# Shaping a nanobody against a DUF1844 protein

The starting design was a 114-residue nanobody, modelled against a helical face and an adjoining loop of a DUF1844 domain-containing protein from a Candidatus Bathyarchaeota archaeon. All structures and binding effects here are model predictions, and experiments might show something different.

Target sequence, possibly one domain of the protein: MSDPSGQPVELLQLDIEEILQFFISVTSTKSVLYLGANLTADQEPNKDLEKARISIDTTRMLVETLKPLISKEEAKQLNEVVSNLQLAYVKEAD

Starting nanobody, numbered sequentially along the chain: QVQLQESGGGLVQAGGSLRLSCAASGSNGIINLAGWYRQAPGKQREFVAISIGPVTEYAGSVKGRFTISRDNAKNTVYLQMNSLEPEDTAVYYCNVLAGIDIYWGQGTQVTVSA

The two are predicted to dock like this:
């Protein structure tokens, strides 16, 4: 409804690998926002550690699912993102 | 530590085109999300375009005229602006999520004369 361009099935035309990459991008972004970061300069922080934990765990599971389908270099980079999210969570939860 | 360098702004007549660039230095090559925002004098900063993985989204006022794209090998984000209107006059800012940190550029002025 919020997309007047008439492209409601655009995601369904992607292969599963691309859908997983999109979900990882979205959940890792939400993780950063729930840890207290701002995506835009005029946006209020949306810090919520309970949701940060959920989104980080979801990102990890999506990365584990995607890893067999991508290169070892890409997998290493995504593992680093997950590890850094987990470390950031611990720092904010203290 | 990522630093963003915006370029490509300037003065253009209505109907013209500009291509903005936003080069990220110091990143490891993963730009999870990239966006363009703009602020006209006396107005709030507004969303223009965003790239999240393979998906792009645009503000309604620029859809069909502007295109965001990325070159991950060069850690650079672009905004191709076609059919420019005087109402597009603003300072344009890029941001990126690289790794788990959000970075903002300094802005580049775009002026569209009637």
């Amino acid at each position: 409804m919020s997309d007047p361009s008439g492209q409601p099935v655009e995601l369904l035309q992607l292969d599963i690998e691309e859908i997983l990459q999109f979900f990882i991008s979205v959940t890792s972004t939400k993780s950063v926002l729930y840890l207290g970061a701002n995506l835009t300069a005029d946006q209020e922080p949306n810090k919520d550690l309970e949701k940060a934990r959920i989104s980080i765990d979801t990102t990890r599971m999506l990365v584990e699912t995607l890893k067999p389908l991508i290169s070892k270099e890409e997998a290493k980079q995504l593992n680093e993102v997950v590890s850094n999210l987990q470390l950031a969570y611990v720092k904010e939860a203290d | 530590q990522v630093q963003l360098q915006e370029s490509g702004g300037g003065l253009v007549q209505a109907g013209g085109s500009l291509r903005l660039s936003c080069a990220a230095s110091g990143s490891n090559g993963i730009i999870n999300l990239a966006g363009w925002y703009r602020q006209a004098p006396g107005k709030q900063r507004e969303f223009v375009a965003i790239s999240i993985g393979p998906v792009t989204e645009y503000a309604g006022s620029v859809k069909g005229r502007f295109t965001i794209s990325r070159d991950n090998a060069k850690n650079t984000v672009y905004l191709q602006m076609n059919s420019l209107e005087p109402e597009d006059t603003a300072v344009y800012y890029c941001n990126v999520l690289a790794g788990i940190d959000i970075y903002w550029g300094q802005g580049t002025q775009v002026t569209v004369s009637a």

CDR2 sat over the target's Phe22, while CDR1 touched target Ser25, Ser28, Thr29 and Gln77. CDR3 stretched from target Asn84 and Leu85, past Val32, to the loop carrying Leu39. The binder's framework residues Tyr37, Arg45 and Trp104 also rested on that loop. Every mutation below was in the binder, and each variant was compared with the working design, meaning the best one up to that point.

## CDR2 and the patch around Phe22

V55M replaced a valine that packed on target Phe22. Relative to the working design, it was predicted to bind about the same. Methionine lay on the same ring and found no new partner, so its extra length apparently added little. Val55 stayed.

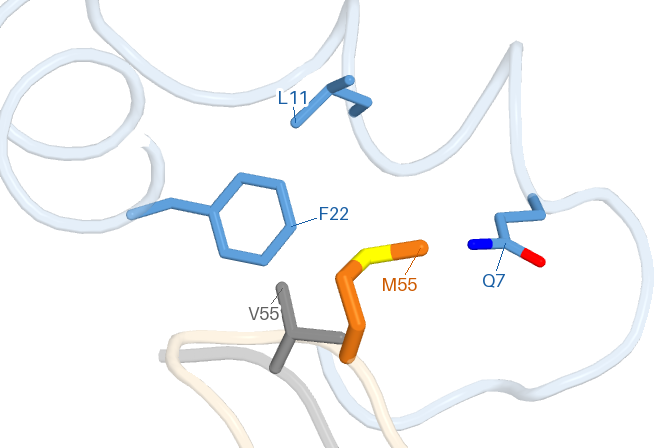
V55M beside target Gln7, Leu11 and Phe22, with the old side chain gray, the new one orange and target residues blue, as in all the close-ups. These views use one predicted model apiece and draw its polar contacts as dashes; a bond that most other predictions lack is treated as absent in the text.

G53A added a methyl group to a CDR2 glycine that only grazed target Ser25. The short version: better predicted binding, and this became the working design. Ala53 just brushed target Phe22, which hardly explains the gain. Alanine allows fewer backbone conformations than glycine, so it may have steadied the loop.

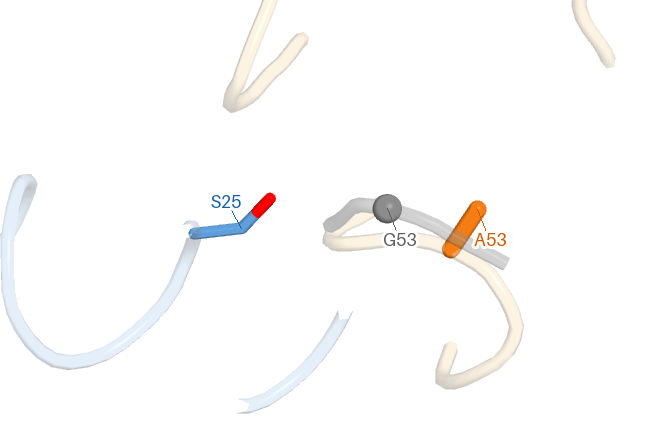
G53A with target Ser25.

The next variant paired I52L with I102L. Ile52 packed on target Phe22, Ser25 and Val26, and Ile102, in CDR3, on target Leu39. Per the model, the pair probably lowered affinity, and it was dropped. Leu102 kept its contact, but Leu52 no longer reached Val26. Moving the side chain's branch point may have spoiled the fit, though either mutation could have been responsible.

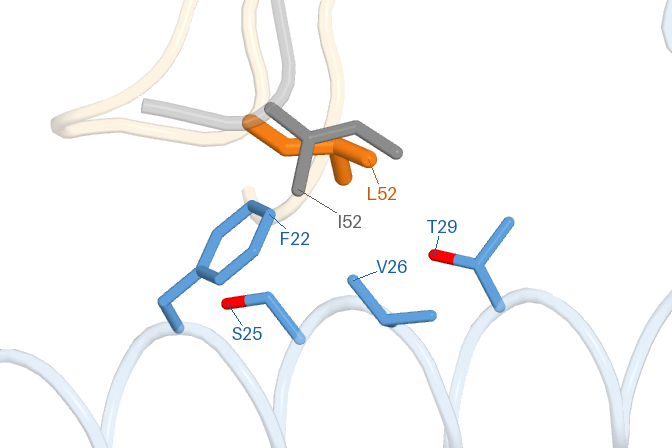
I52L among target Phe22, Ser25, Val26 and Thr29.

A53S and I100V changed the alanine next to target Phe22 and a CDR3 isoleucine lying on target Asn84 and Leu85. With both in place, engagement with the target was expected to be impaired, so neither was kept. The new residues had the same partners, and binder Val55 even picked up target Gln7, leaving no obvious cause in the contacts. A hydroxyl beside an aromatic ring, or a smaller side chain over Leu85, might have cost something.

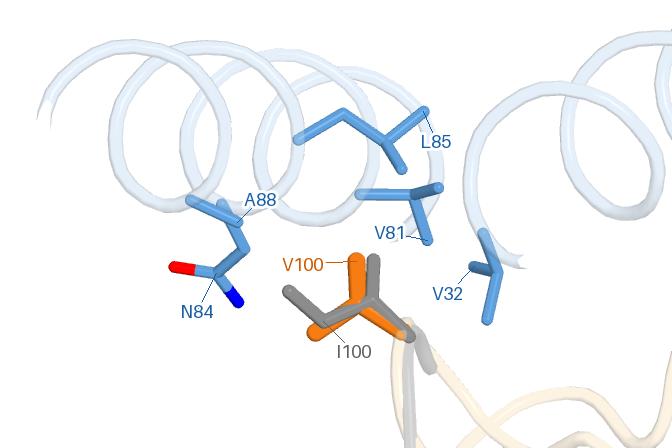
I100V with target Val32, Val81, Asn84, Leu85 and Ala88.

L33M came with P54T. Leu33, in CDR1, spanned target Thr29 and Leu39, while Pro54 packed on target Leu14 and Phe22. The variant was predicted to be a much looser partner and was set aside. Met33 held only Leu39, and Thr54 left its hydrophobic partners for faint contact with target Ser2 and Asp3. Packing was lost at both sites, and both losses may have mattered.

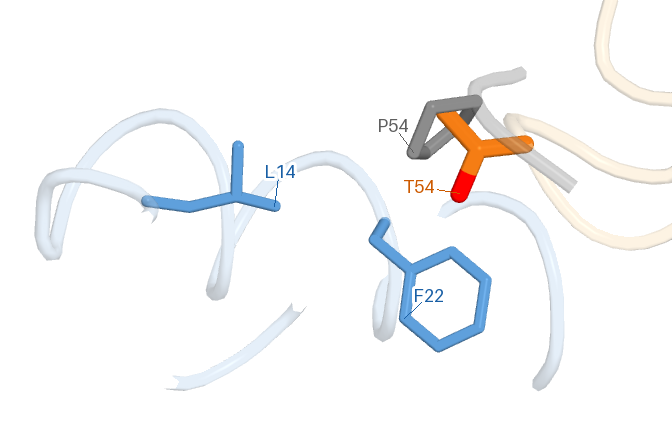
P54T beside target Leu14 and Phe22.

P54N changed that same proline, on target Leu14 and Phe22, by itself. What followed was a large drop in predicted binding, so Pro54 remained. Asn54 hydrogen-bonded to target Glu18 and binder Ala53 settled onto Phe22, but the proline's packing was gone, as was binder Leu33's contact with target Leu39. An exposed hydrogen bond competes with water, and this one was probably poor compensation for the lost nonpolar contact.

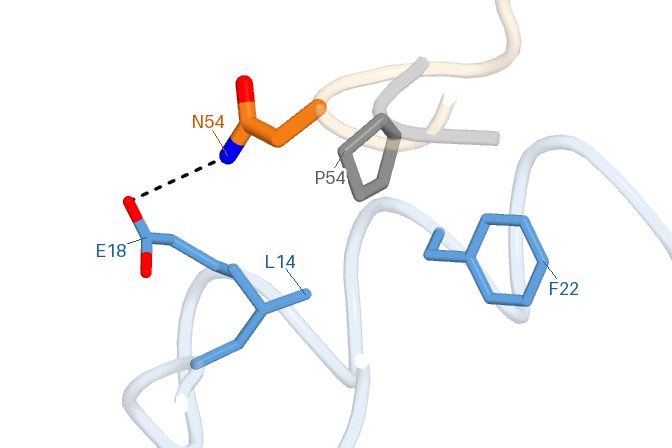
P54N with target Leu14, Glu18 and Phe22.

## The Leu39 loop and the rim of the interface

L97I and I102K both altered CDR3, where Leu97 packed on target Thr29 and Val32, and Ile102 on target Leu39. Against the working design, this variant was predicted to bind far worse, and it was discarded. The model could not place it reliably, so there were no new contacts to read. A charged lysine against Leu39 was a plausible cause, but the change of shape at position 97 could also have contributed.

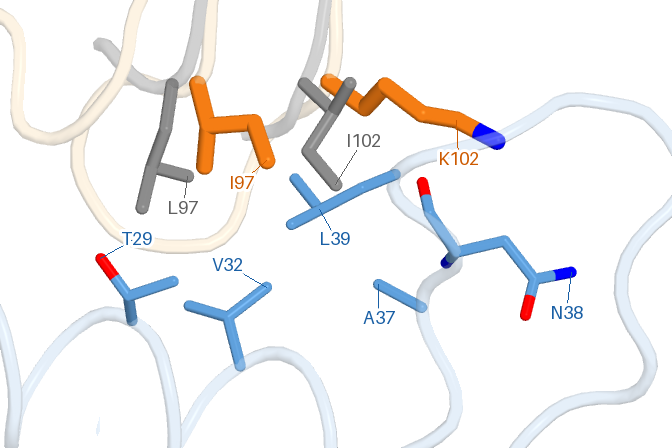
I102K and L97I, laid onto the earlier design's pose, near target Thr29, Val32 and Leu39.

N28S shortened a CDR1 residue that had no lasting contact with the target. The computed result was essentially no change in binding, and Asn28 stayed. Serine made no steady contact either, as might be expected for a swap between small polar residues away from the interface.

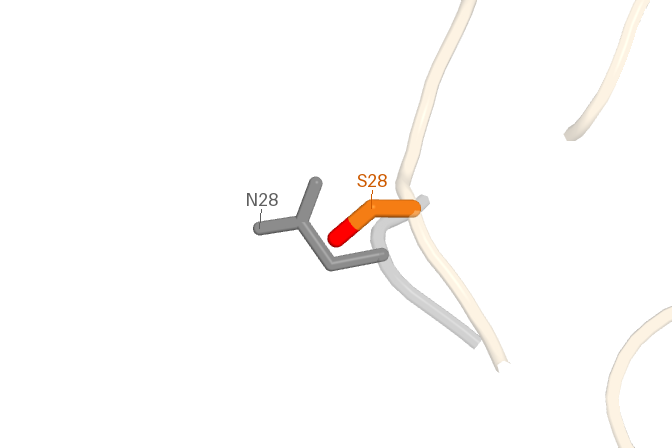
N28S, with no target residue close enough to be drawn.

L33T and N95F were tried together. Leu33 bridged target Thr29 and Leu39, and Asn95, in CDR3, hydrogen-bonded to the backbone of target Leu39. The model suggested that the pair reduced affinity, and it was not kept. Thr33 hydrogen-bonded to Thr29 but let go of Leu39, while Phe95 packed on Leu39 without the backbone bond. The original arrangement, with leucine covering the side chain and asparagine satisfying the backbone, seemed to suit this loop better.

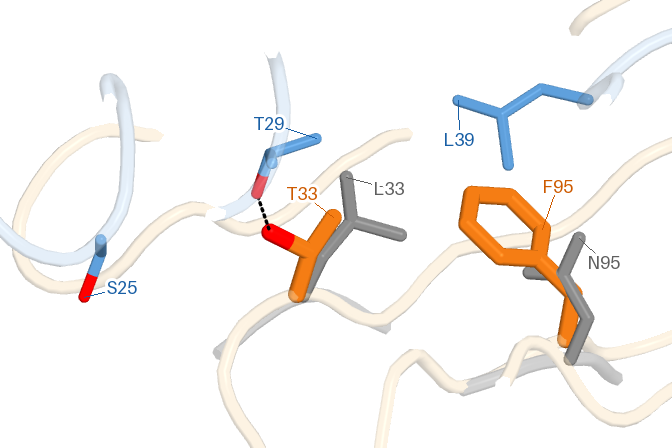
L33T and N95F with target Ser25, Thr29 and Leu39.

E57D trimmed a CDR2 glutamate that made no steady target contact. Binding was expected to be preserved at about the same level, and Glu57 was retained. Aspartate kept the charge and likewise found no partner, so the target probably had little to respond to.

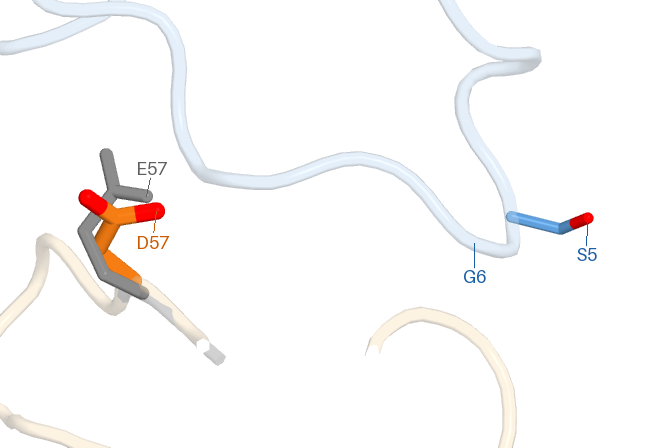
E57D near target Ser5 and Gly6.

## The helical face between Ser25 and Val81

N32L was combined with P54A. In the working design, Asn32 of CDR1 only skimmed target Ser25 and Ser28, although it had hydrogen-bonded to them in the starting model. Pro54 still lay on target Leu14 and Phe22. This variant was predicted to be a tighter partner and became the working design.

Leu32 packed on target Ser25 and Val81, and its backbone hydrogen-bonded to Ser25. Ala54 kept Leu14, while neighboring Ala53 now packed on target Gln21 and Phe22. Leucine probably filled a partly hydrophobic space between the helices, and alanine, unlike threonine or asparagine, kept position 54 nonpolar. Neither mutation was tested alone, so the credit belonged to the pair.

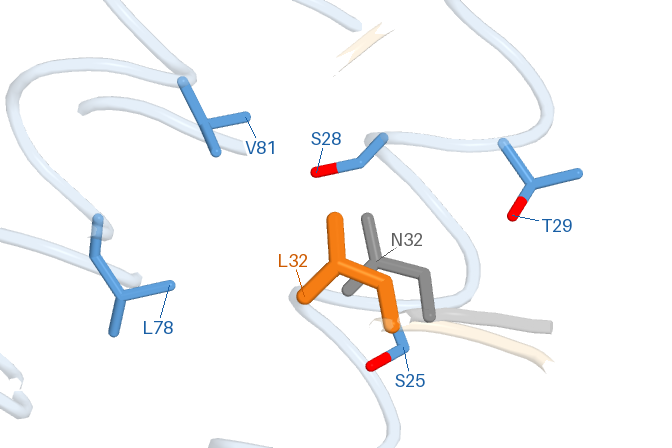
N32L among target Ser25, Ser28, Thr29, Leu78 and Val81.

G99D and I102S changed a CDR3 glycine that lightly touched target Val81 and the isoleucine now resting on target Val32 and Leu39. Predicted binding fell steeply, and both were dropped. No dependable pose emerged. Serine would have removed most of the nonpolar cover at position 102, and aspartate would have put a charge near Val81 and target Glu80. Either could have been costly.

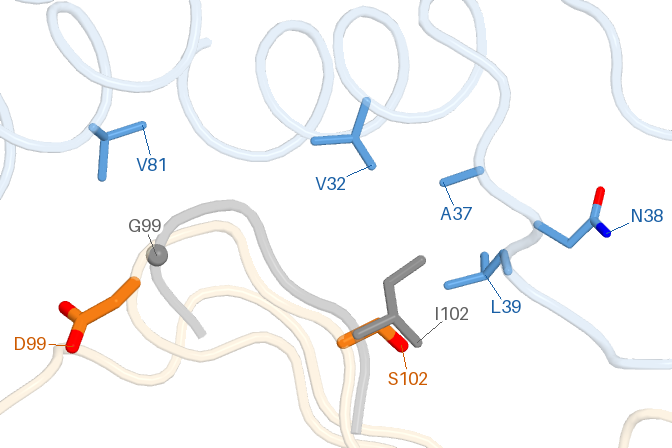
I102S and G99D, laid onto the earlier design's pose, near target Val32, Leu39 and Val81.

I30L and I102V were conservative changes to Ile30, which packed on target Gln77, and Ile102, on target Val32 and Leu39. The variant was predicted to bind worse than the working design and went no further. Leu30 shifted to target Leu78, Val102 reached only Leu39, and binder Ala54 lost target Leu14. The shorter valine may have left a gap, though the distant loss hinted at a wider shift in the pose.

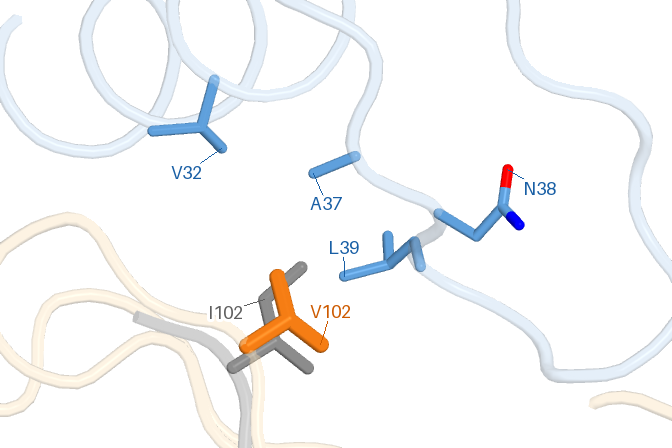
I102V with target Val32, Ala37, Asn38 and Leu39.

G29L and L32D altered a CDR1 glycine with no steady target contact and the leucine sitting on target Ser25 and Val81. The modelled outcome was much worse binding, and the variant was rejected. No convincing placement was found for it. Burying aspartate beside Val81 would be expensive because the charge must shed its water, and losing the glycine may also have strained the loop.

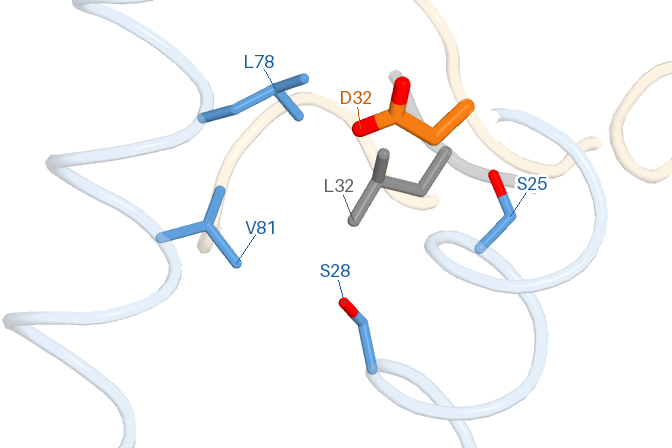
L32D, laid onto the earlier design's pose, among target Ser25, Ser28, Leu78 and Val81.

## Around Val26, Thr29 and Asn84

I52M was paired with G99N. By this point Ile52 packed only on target Phe22, and Gly99 still just grazed target Val81. According to the model, the pair probably raised affinity, and both mutations entered the working design.

Met52 covered target Phe22, Ser25 and Val26. Its flexible, unbranched chain may have reached where leucine had not. Asn99 packed on Val81 and hydrogen-bonded to target Asn84, without the charge that aspartate had carried. Both changes added contacts and gave up none, but their separate contributions were unresolved.

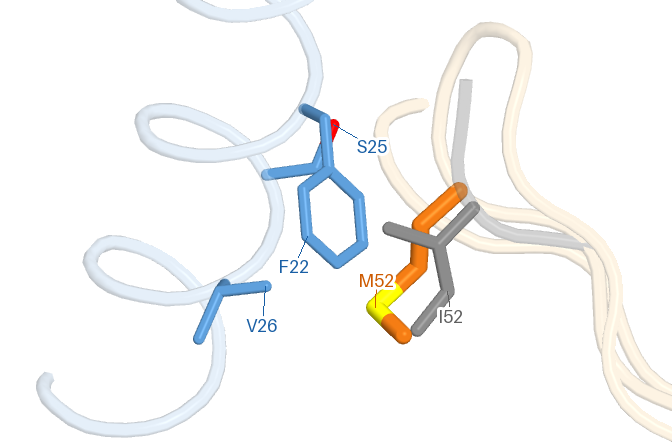
I52M with target Phe22, Ser25 and Val26.

L32W and L33D replaced adjacent CDR1 leucines, the first on target Ser25 and Val81 and the second on target Thr29 and Leu39. Engagement was predicted to be severely impaired, so the leucines stayed. Trp32 made no steady contact, perhaps because it was too large for the space. Asp33 hydrogen-bonded to Ser25 and Thr29, and binder Arg45 gained target Thr40. However, binder Asn99 lost its packing on Val81, and both Ile102 and position 33 came off Leu39. The new polar contacts apparently could not replace that packing.

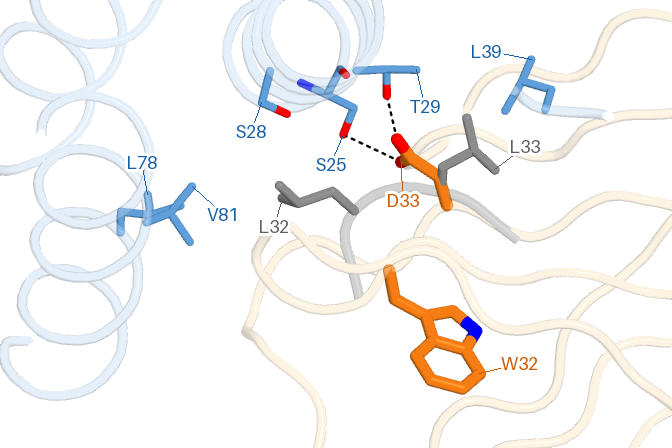
L32W and L33D with target Ser25, Ser28, Thr29, Leu39, Leu78 and Val81.

## The interface as a whole

The best design overall carried N32L, I52M, G53A, P54A and G99N. It was predicted to bind far better than the starting design, and its interface was modelled with confidence.

Final sequence: QVQLQESGGGLVQAGGSLRLSCAASGSNGIILLAGWYRQAPGKQREFVAISMAAVTEYAGSVKGRFTISRDNAKNTVYLQMNSLEPEDTAVYYCNVLANIDIYWGQGTQVTVSA

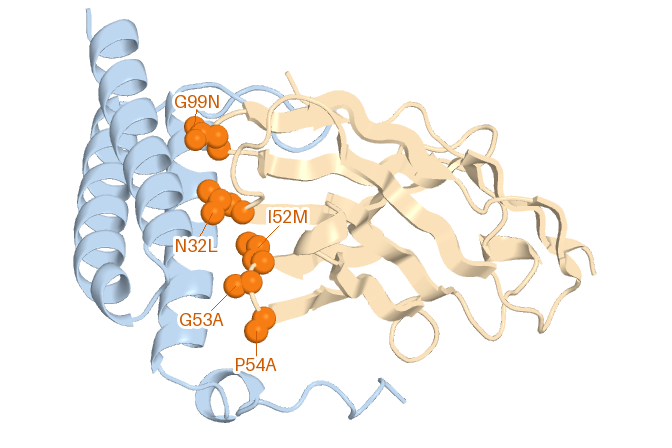
The whole final complex, with the target pale blue, the binder pale orange and the side chains that differ from the start shown as orange spheres.

The predictions favored a mostly nonpolar, closely fitted binder surface. Over target Leu14, Phe22 and Val26, that meant a flexible methionine at binder position 52, alanines at 53 and 54, and valine or methionine at 55. Along the helices, it meant Leu32 between target Ser25 and Val81, Ile30 on Gln77 and Leu78, Leu97 on Thr29, and Ile100 on Asn84 and Leu85. Target Leu39 was best covered by the binder's Leu33 and Ile102, since every variant that changed either fared worse, though always alongside another mutation. Framework Tyr37 and Trp104 rested on target Thr40 and were never varied.

The favored polar side chains were neutral and had a definite partner: binder Asn95 for the backbone of target Leu39, and Asn99 for target Asn84. Conservative changes at binder positions 28 and 57 made little difference. The predictions argued against charge at 32, 33 or 102, a bulky ring at 32, and polar groups at 54, with only asparagine at 54 tested alone. More broadly, they disfavored giving up hydrophobic packing to gain a hydrogen bond.